Interviewer: Which surface of the target does the binder cover?

Designer: The target is a bacterial DUF4440 domain-containing protein, and the binder, a nanobody, covers a proline-rich loop, part of a helix and nearby strands. All structures and binding effects here are computed, not measured in a laboratory.

Interviewer: The target sequence is: MSLKDISAVNRQFEQAVRDADMDLLASLYTSDAIALPPDGPVVRGRSGIKQMWTAITQQAGLTDVRLHTLDYEQSSRTGCEVGEATLTLSGGTAVVKYVVAWKRSKGVWRLHRDIWNTKGA

The starting nanobody is: QVQLVESGGGLVQAGGSLRLSCAASRRSIYNYLVAWFRQAPGKEREFVAKIVNIISFTTYGDSVKGRFTISRDNAEYLVYLQMDSLKPEDTAVYYCAASKGLIDGGGDEPDAYWGQGTQVTVSS

Co-folded model of the target and the binder:
């Protein structure tokens, strides 16, 4: 199944969060990736994305994330994932819904566009 | 480097509402955790609410859950505390604080910035 390709990367994403390995986490994105956090500025590139996840970890006490894919379609070079993420934080649990545009380059699948917002009450 | 100014305090009747604002000195606080604390005379400082702006994650103290709402206006670099259904026991000086790390309310967190406070008085 085509989901296998991104599932392996999502498991690495989860492990990077548990290890607080922000360099690994950022490396899972393309070099020109864009993240679109809710109500905030556009975040560009691995450096900006690393800074963003570092800030989330420091400010919210992020220790774990569980990614659950709700829908996925891909071609040979691109994919579109709709999912939910459960974040384990020092103040409790947050659940976000997300869309990730995936890109394959030289056999490697990476997060290319990443947008999320809160799931709600 | 970051200066915080609270505003919006005042006198209000029980059951009424107020909205507090926390403004940064011309700098974005989007990458900061922002929190509200309060201190009544003779009491320890109490956690009220916090927001982690990057993920819109909010947490409230037990005494204010369901009555208070923290929110933000990133275009104006503002964080708000909407206080509804106010009670006389909400009377206190309210402080905003901002940090790149966690704020536990002890007042000794490294790299935390604190405002001067704004008085809220709720009469019965």
């Amino acid at each position: 199944m085509s989901l296998k390709d991104i599932s392996a990367v999502n498991r690495q994403f989860e492990q990077a969060v548990r290890d607080a390995d922000m360099d690994l986490l950022a490396s899972l994105y393309t070099s020109d990736a864009i993240a679109l956090p809710p109500d905030g500025p556009v975040v560009r590139g691995r450096s900006g994305i690393k800074q963003m996840w570092t800030a989330i970890t420091q400010q919210a006490g992020l220790t774990d994330v569980r990614l659950h894919t709700l829908d996925y379609e891909q071609s040979s070079r691109t994919g579109c994932e709709v999912g939910e993420a459960t974040l384990t934080l020092s103040g409790g649990t947050a659940v976000v819904k997300y869309v990730v545009a995936w890109k394959r380059s030289k056999g490697v699948w990476r997060l290319h566009r990443d947008i999320w917002n809160t799931k709600g009450a | 480097q970051v200066q915080l100014v609270e505003s919006g305090g005042g006198l209000v009747q029980a059951g009424g509402s107020l909205r507090l604002s926390c403004a940064a000195s011309r700098r974005s606080i989007y990458n900061y955790l922002v929190a509200w604390f309060r201190q009544a005379p003779g009491k320890e400082r109490e956690f009220v609410a916090k927001i982690v702006n990057i993920i819109s994650f909010t947490t409230y103290g037990d005494s204010v859950k369901g009555r208070f709402t923290i929110s933000r206006d990133n275009a104006e670099y503002l964080v708000y505390l909407q206080m509804d259904s106010l009670k006389p026991e909400d009377t206190a000086v309210y402080y905003c604080a901002a940090s790149k790390g966690l704020i536990d309310g002890g007042g000794d967190e490294p790299d935390a910035y604190w405002g001067q406070g704004t008085q809220v008085t709720v009469s019965s």

Numbering runs sequentially along each chain, with no antibody scheme, and mutations are always in the binder. What does Y30K do?

Designer: Y30, in CDR1, lies against target D39, G40 and P41 and hydrogen-bonds to the backbone of P38. The variant comes out behind in the prediction. It has no reliable pose, so I can only infer that a flexible lysine replaces the flat ring poorly.

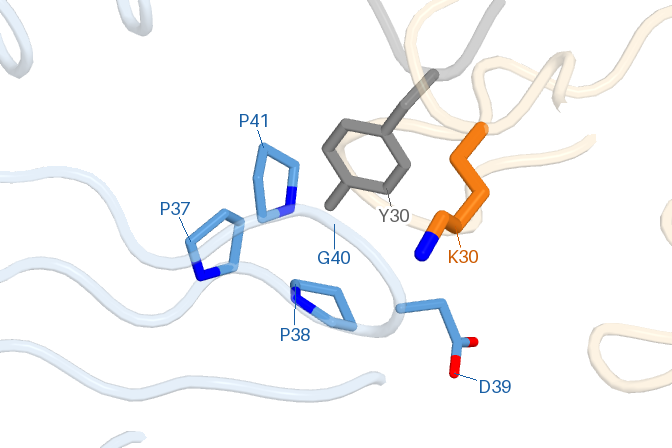
Y30K beside target P37 to P41, with the old side chain gray, the new one orange and target residues blue. Each close-up shows one of several predicted models, with close polar atoms joined by dashes; only those that persist from model to model count as bonds in the text.

Interviewer: And I55T, in CDR2?

Designer: I55 rests on target I56 and L89. Predicted affinity decreases sharply. The modelled pose is uncertain, but a smaller, polar side chain probably suits this hydrophobic patch badly.

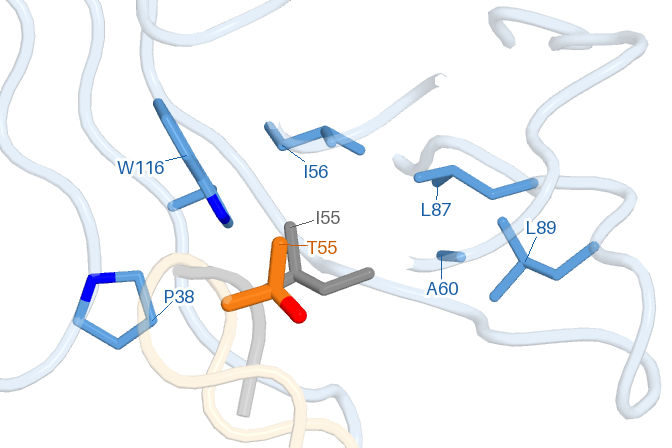
I55T laid onto the earlier design's pose, near target I56, L87 and L89.

Interviewer: What about I54T with L102R?

Designer: I54 touches target I56, and L102, in CDR3, touches target Q59. The variant is predicted to bind much more tightly and becomes the incumbent, the design to build on and compare against. T54 keeps target I56, adds P37 and makes a backbone hydrogen bond to W116, while R102 only grazes target Q58. Binder K100 gains a backbone hydrogen bond to target Q59, and binder F57 loses target A94. The new bonds may help, but this variant cannot separate the mutations.

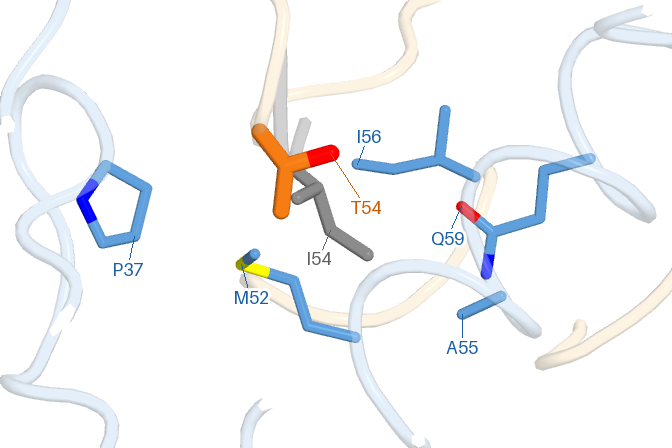
I54T near target P37, I56 and Q59.

Interviewer: How does Y32R with F57W fare?

Designer: Y32 brushes target Q59, and F57 sits on target L89 and G92. The predicted effect is strongly negative. R32 remains peripheral, while W57 meets target A60, L89, G91 and A94. Binder Y30 and R72 lose contacts around target P38, so the larger ring might shift the binder, though the new charge could also matter.

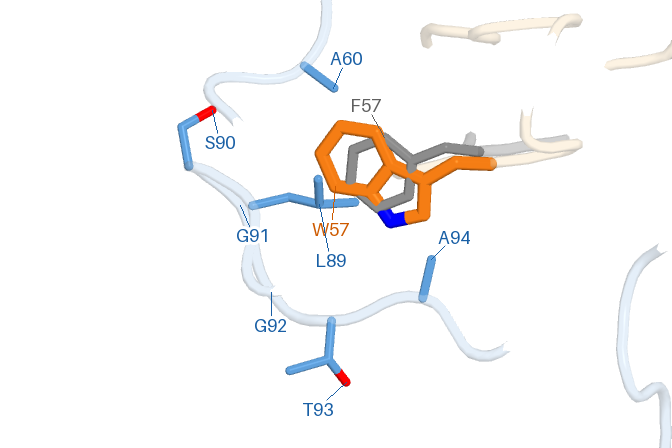
F57W near target A60, L89, G91 and A94.

Interviewer: And L33A?

Designer: L33, in CDR1, leans on target Q59. Predicted affinity increases, and this becomes the incumbent, retaining T54 and R102. Alanine still reaches target Q59, whose backbone gains a hydrogen bond from binder K50. The smaller side chain may let the helix settle closer.

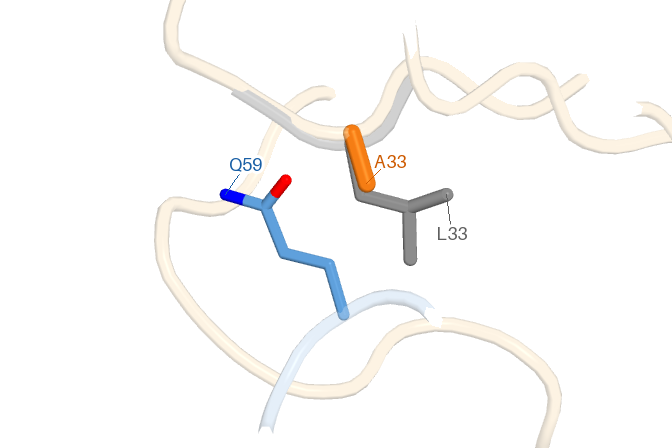
L33A beside target Q59.

Interviewer: What happens with S56G and F57Y?

Designer: In the incumbent, S56 hydrogen-bonds to target T118, and F57 covers target L89 and G92. This is expected to be a much weaker binder. G56 hardly reaches target T118, and Y57 keeps target L89 but moves to G91, bonding to its backbone. Either mutation could be responsible.

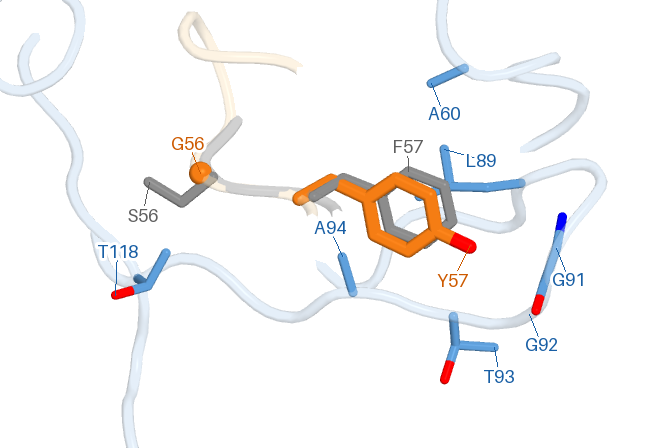
S56G and F57Y near target L89, G91 and T118.

Interviewer: And Y30W with R102Y?

Designer: Y30 now spans target P37 to P41, with its bond to P38, and R102 grazes target Q58. The pair comes out far behind in the prediction. W30 gains target V43 but loses P38 and D39, and Y102 makes only glancing contacts. A poorer fit to the loop is plausible, though not isolated.

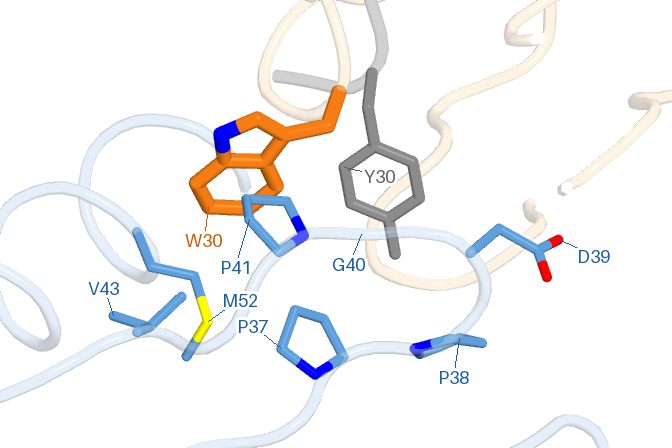
Y30W beside target P37 to P41 and V43.

Interviewer: What about Y30F alone?

Designer: That removes just the hydroxyl from the tyrosine on the target loop. The variant is predicted to bind more weakly. The ring still covers target P37, D39, G40 and P41, but the contact and hydrogen bond with P38 disappear, suggesting that the hydroxyl helps anchor it.

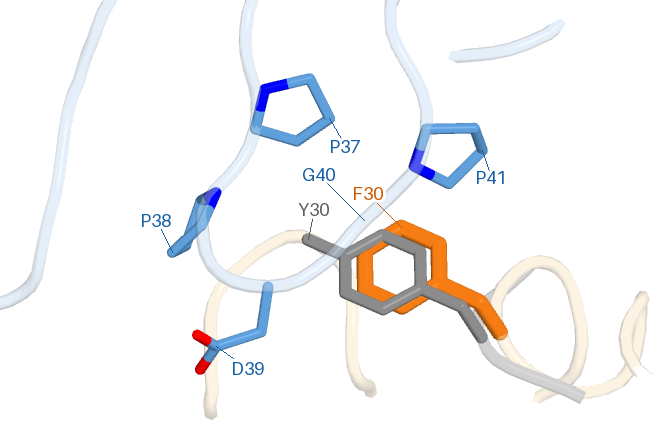
Y30F beside target P37 to P41.

Interviewer: And N31V?

Designer: N31 has a backbone hydrogen bond to target Q59. Predicted affinity decreases greatly. Valine makes no lasting contact, perhaps because its branched side chain changes the shape of CDR1. Even a backbone bond can depend on the side chain.

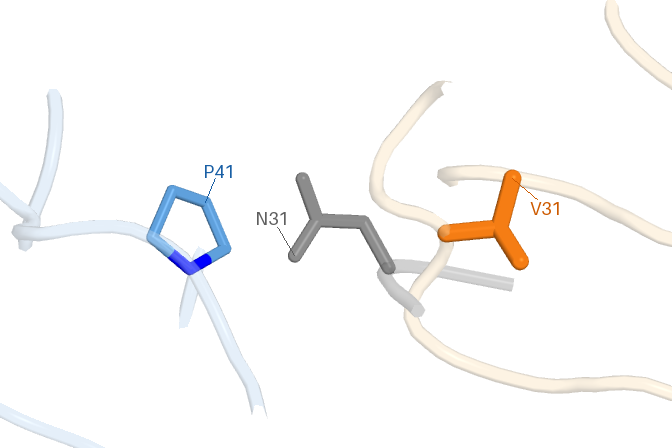
N31V near target P41.

Interviewer: What does T54M with S56G do?

Designer: T54 touches target I56 and bonds to W116, while S56 bonds to target T118. The predicted effect is strongly negative. M54 lies against target A55 and I56, but both bonds vanish and binder I55 loses target L87. New backbone bonds to target Q58 and Q59 apparently cannot compensate.

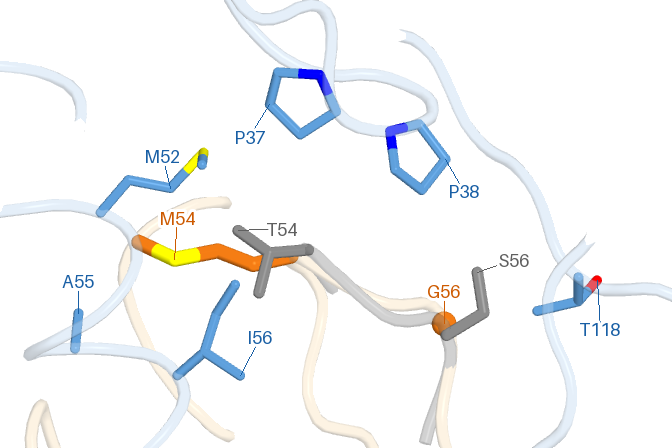
T54M and S56G near target A55, I56 and T118.

Interviewer: And A33I with S56G?

Designer: A33 contacts target Q59, and S56 bonds to target T118. The variant is expected to be a far weaker binder. There is no dependable pose to inspect, but crowding at binder position 33 would agree with alanine's advantage over leucine.

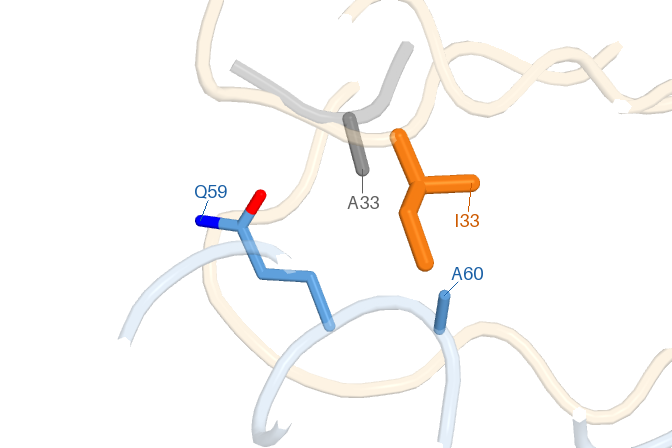
A33I beside target Q59 and A60.

Interviewer: How about N53D with F57Y?

Designer: N53 skims target P38, and F57 rests on target L89 and G92. This comes out far behind in the prediction. D53 sits near target D39, which loses its salt bridge to binder R72, so repulsion between like charges may contribute. Y57 again bonds to target G91, and binder S56 loses its bond to target T118.

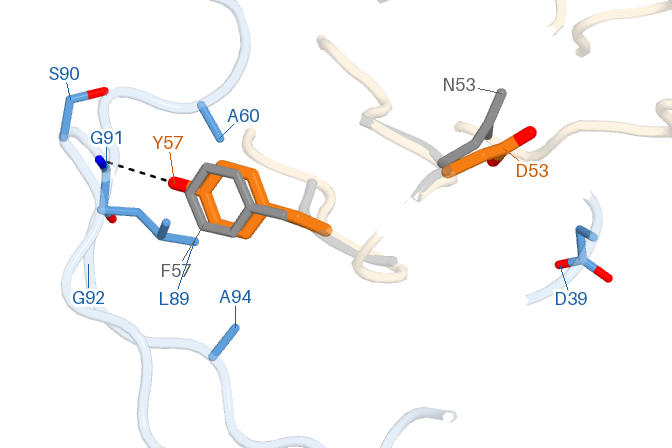
N53D and F57Y near target D39, L89 and G91.

Interviewer: And T54M with R102L?

Designer: T54 engages target I56 and W116, and R102 brushes target Q58. Predicted affinity decreases. M54 keeps both contacts and adds target A55, while L102 meets target A60 and bonds backbone to backbone with Q58. Binder S56 and K100 lose their hydrogen bonds to the target, which may outweigh those gains.

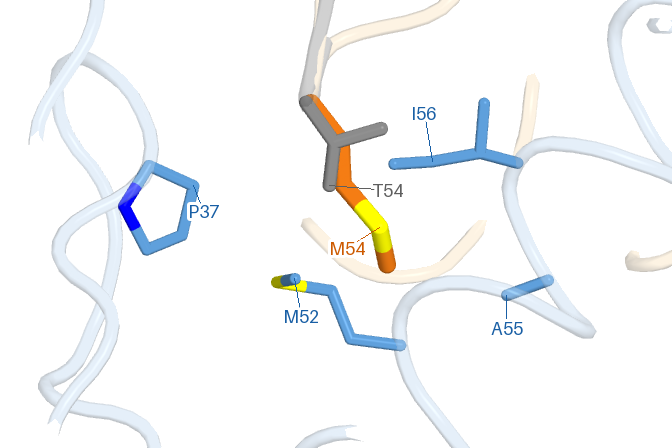
T54M near target P37, A55 and I56.

Interviewer: What does S56G do alone?

Designer: It removes the side chain that bonds to target T118. Predicted affinity is essentially unchanged, and the incumbent stays. Glycine scarcely reaches that residue, so the bond seems dispensable. This points toward F57Y, T54M and A33I in the earlier pairs with S56G, although effects need not add up.

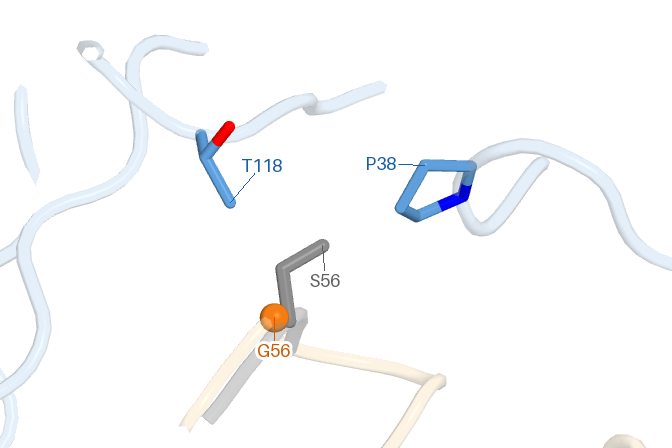
S56G near target P38 and T118.

Interviewer: And Y30M with T54L?

Designer: Y30 covers target P37 to P41, and T54 meets target I56 and W116. The variant is predicted to bind much more weakly. M30 retains only target D39, and L54 touches target P37 and I56 without the W116 bond. Both losses could contribute.

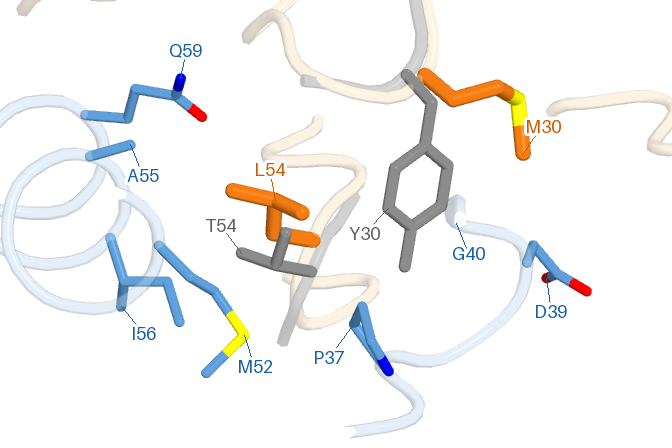
Y30M and T54L near target P37, D39 and I56.

Interviewer: What about T59Q?

Designer: The binder's T59 only just reaches target G91. The variant comes out level in the prediction and is not carried forward. Glutamine makes fuller contact with that glycine, which seems to add little.

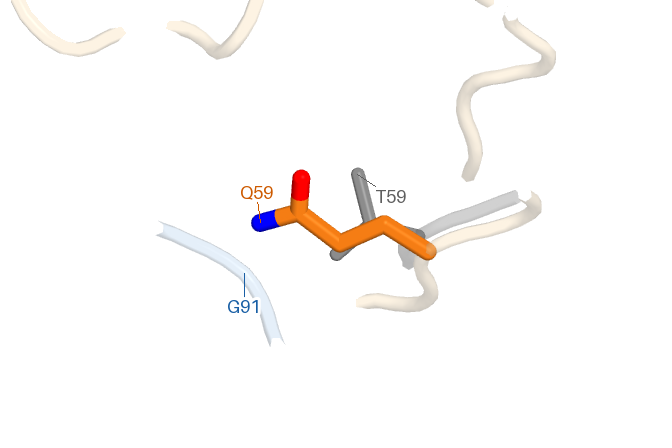
Binder T59Q beside target G91.

Interviewer: And Y30I with T59V?

Designer: Y30 lies along the target's proline-rich loop, and T59 grazes target G91. Predicted affinity decreases steeply. Neither new residue holds a stable contact, and binder R72 loses its salt bridge to target D39. Given the other variants, losing tyrosine is the likelier cause.

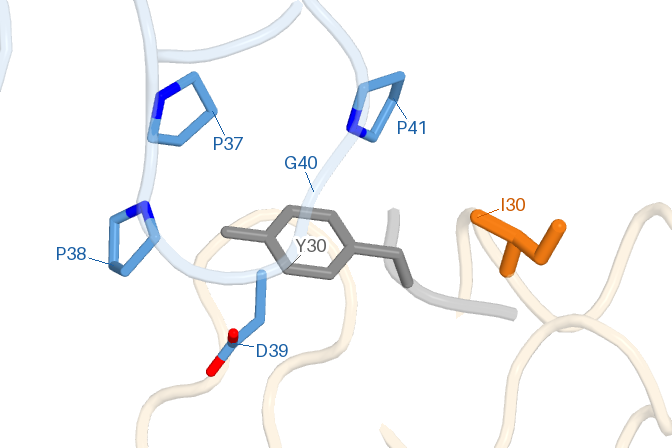
Y30I beside target P37 to P41.

Interviewer: What does R102L do alone?

Designer: It restores the starting leucine where arginine lightly touches target Q58. The predicted effect is strongly negative. L102 gains a backbone bond to target Q58 and touches A60, while binder Y30 loses target P37. These contacts do not explain so large a drop. Arginine appears to matter, though the smaller drop alongside T54M shows that context does too.

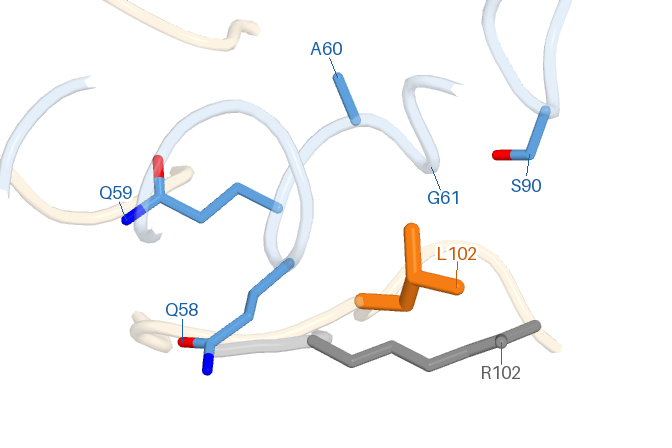
R102L near target Q58, Q59 and A60.

Interviewer: Which design is best overall?

Designer: The incumbent with L33A, I54T and L102R. It is predicted to bind much more tightly than the start, with moderate confidence in its modelled interface. Its sequence is: QVQLVESGGGLVQAGGSLRLSCAASRRSIYNYAVAWFRQAPGKEREFVAKIVNTISFTTYGDSVKGRFTISRDNAEYLVYLQMDSLKPEDTAVYYCAASKGRIDGGGDEPDAYWGQGTQVTVSS

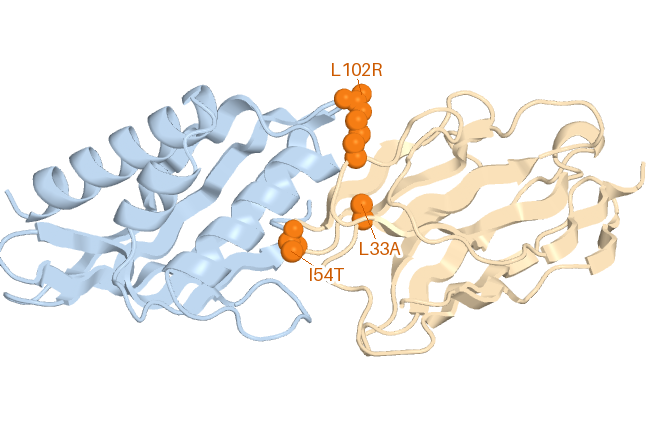
The final complex, with the target pale blue, the binder pale orange and side chains that differ from the start as orange spheres.

Interviewer: So what does this target want from a binder?

Designer: At the target's proline-rich loop, the predictions favor binder Y30, with both ring and hydroxyl, and R72 pairing with target D39. On the hydrophobic patch around target I56 and L89, they favor binder I55 and F57, beside a small, polar T54. Around target Q59, they favor a small A33 and hydrogen bonds from binder N31, K50 and K100. They also prefer arginine at binder 102, despite its slight contact.

Binder positions 56 and 59 each tolerate the single change tried. The predictions argue against replacing Y30, valine at 31 and a polar residue at 55. Less directly, paired mutations argue against larger side chains at 54 or 57 and an acid near target D39. Extra contacts alone do not ensure higher predicted affinity.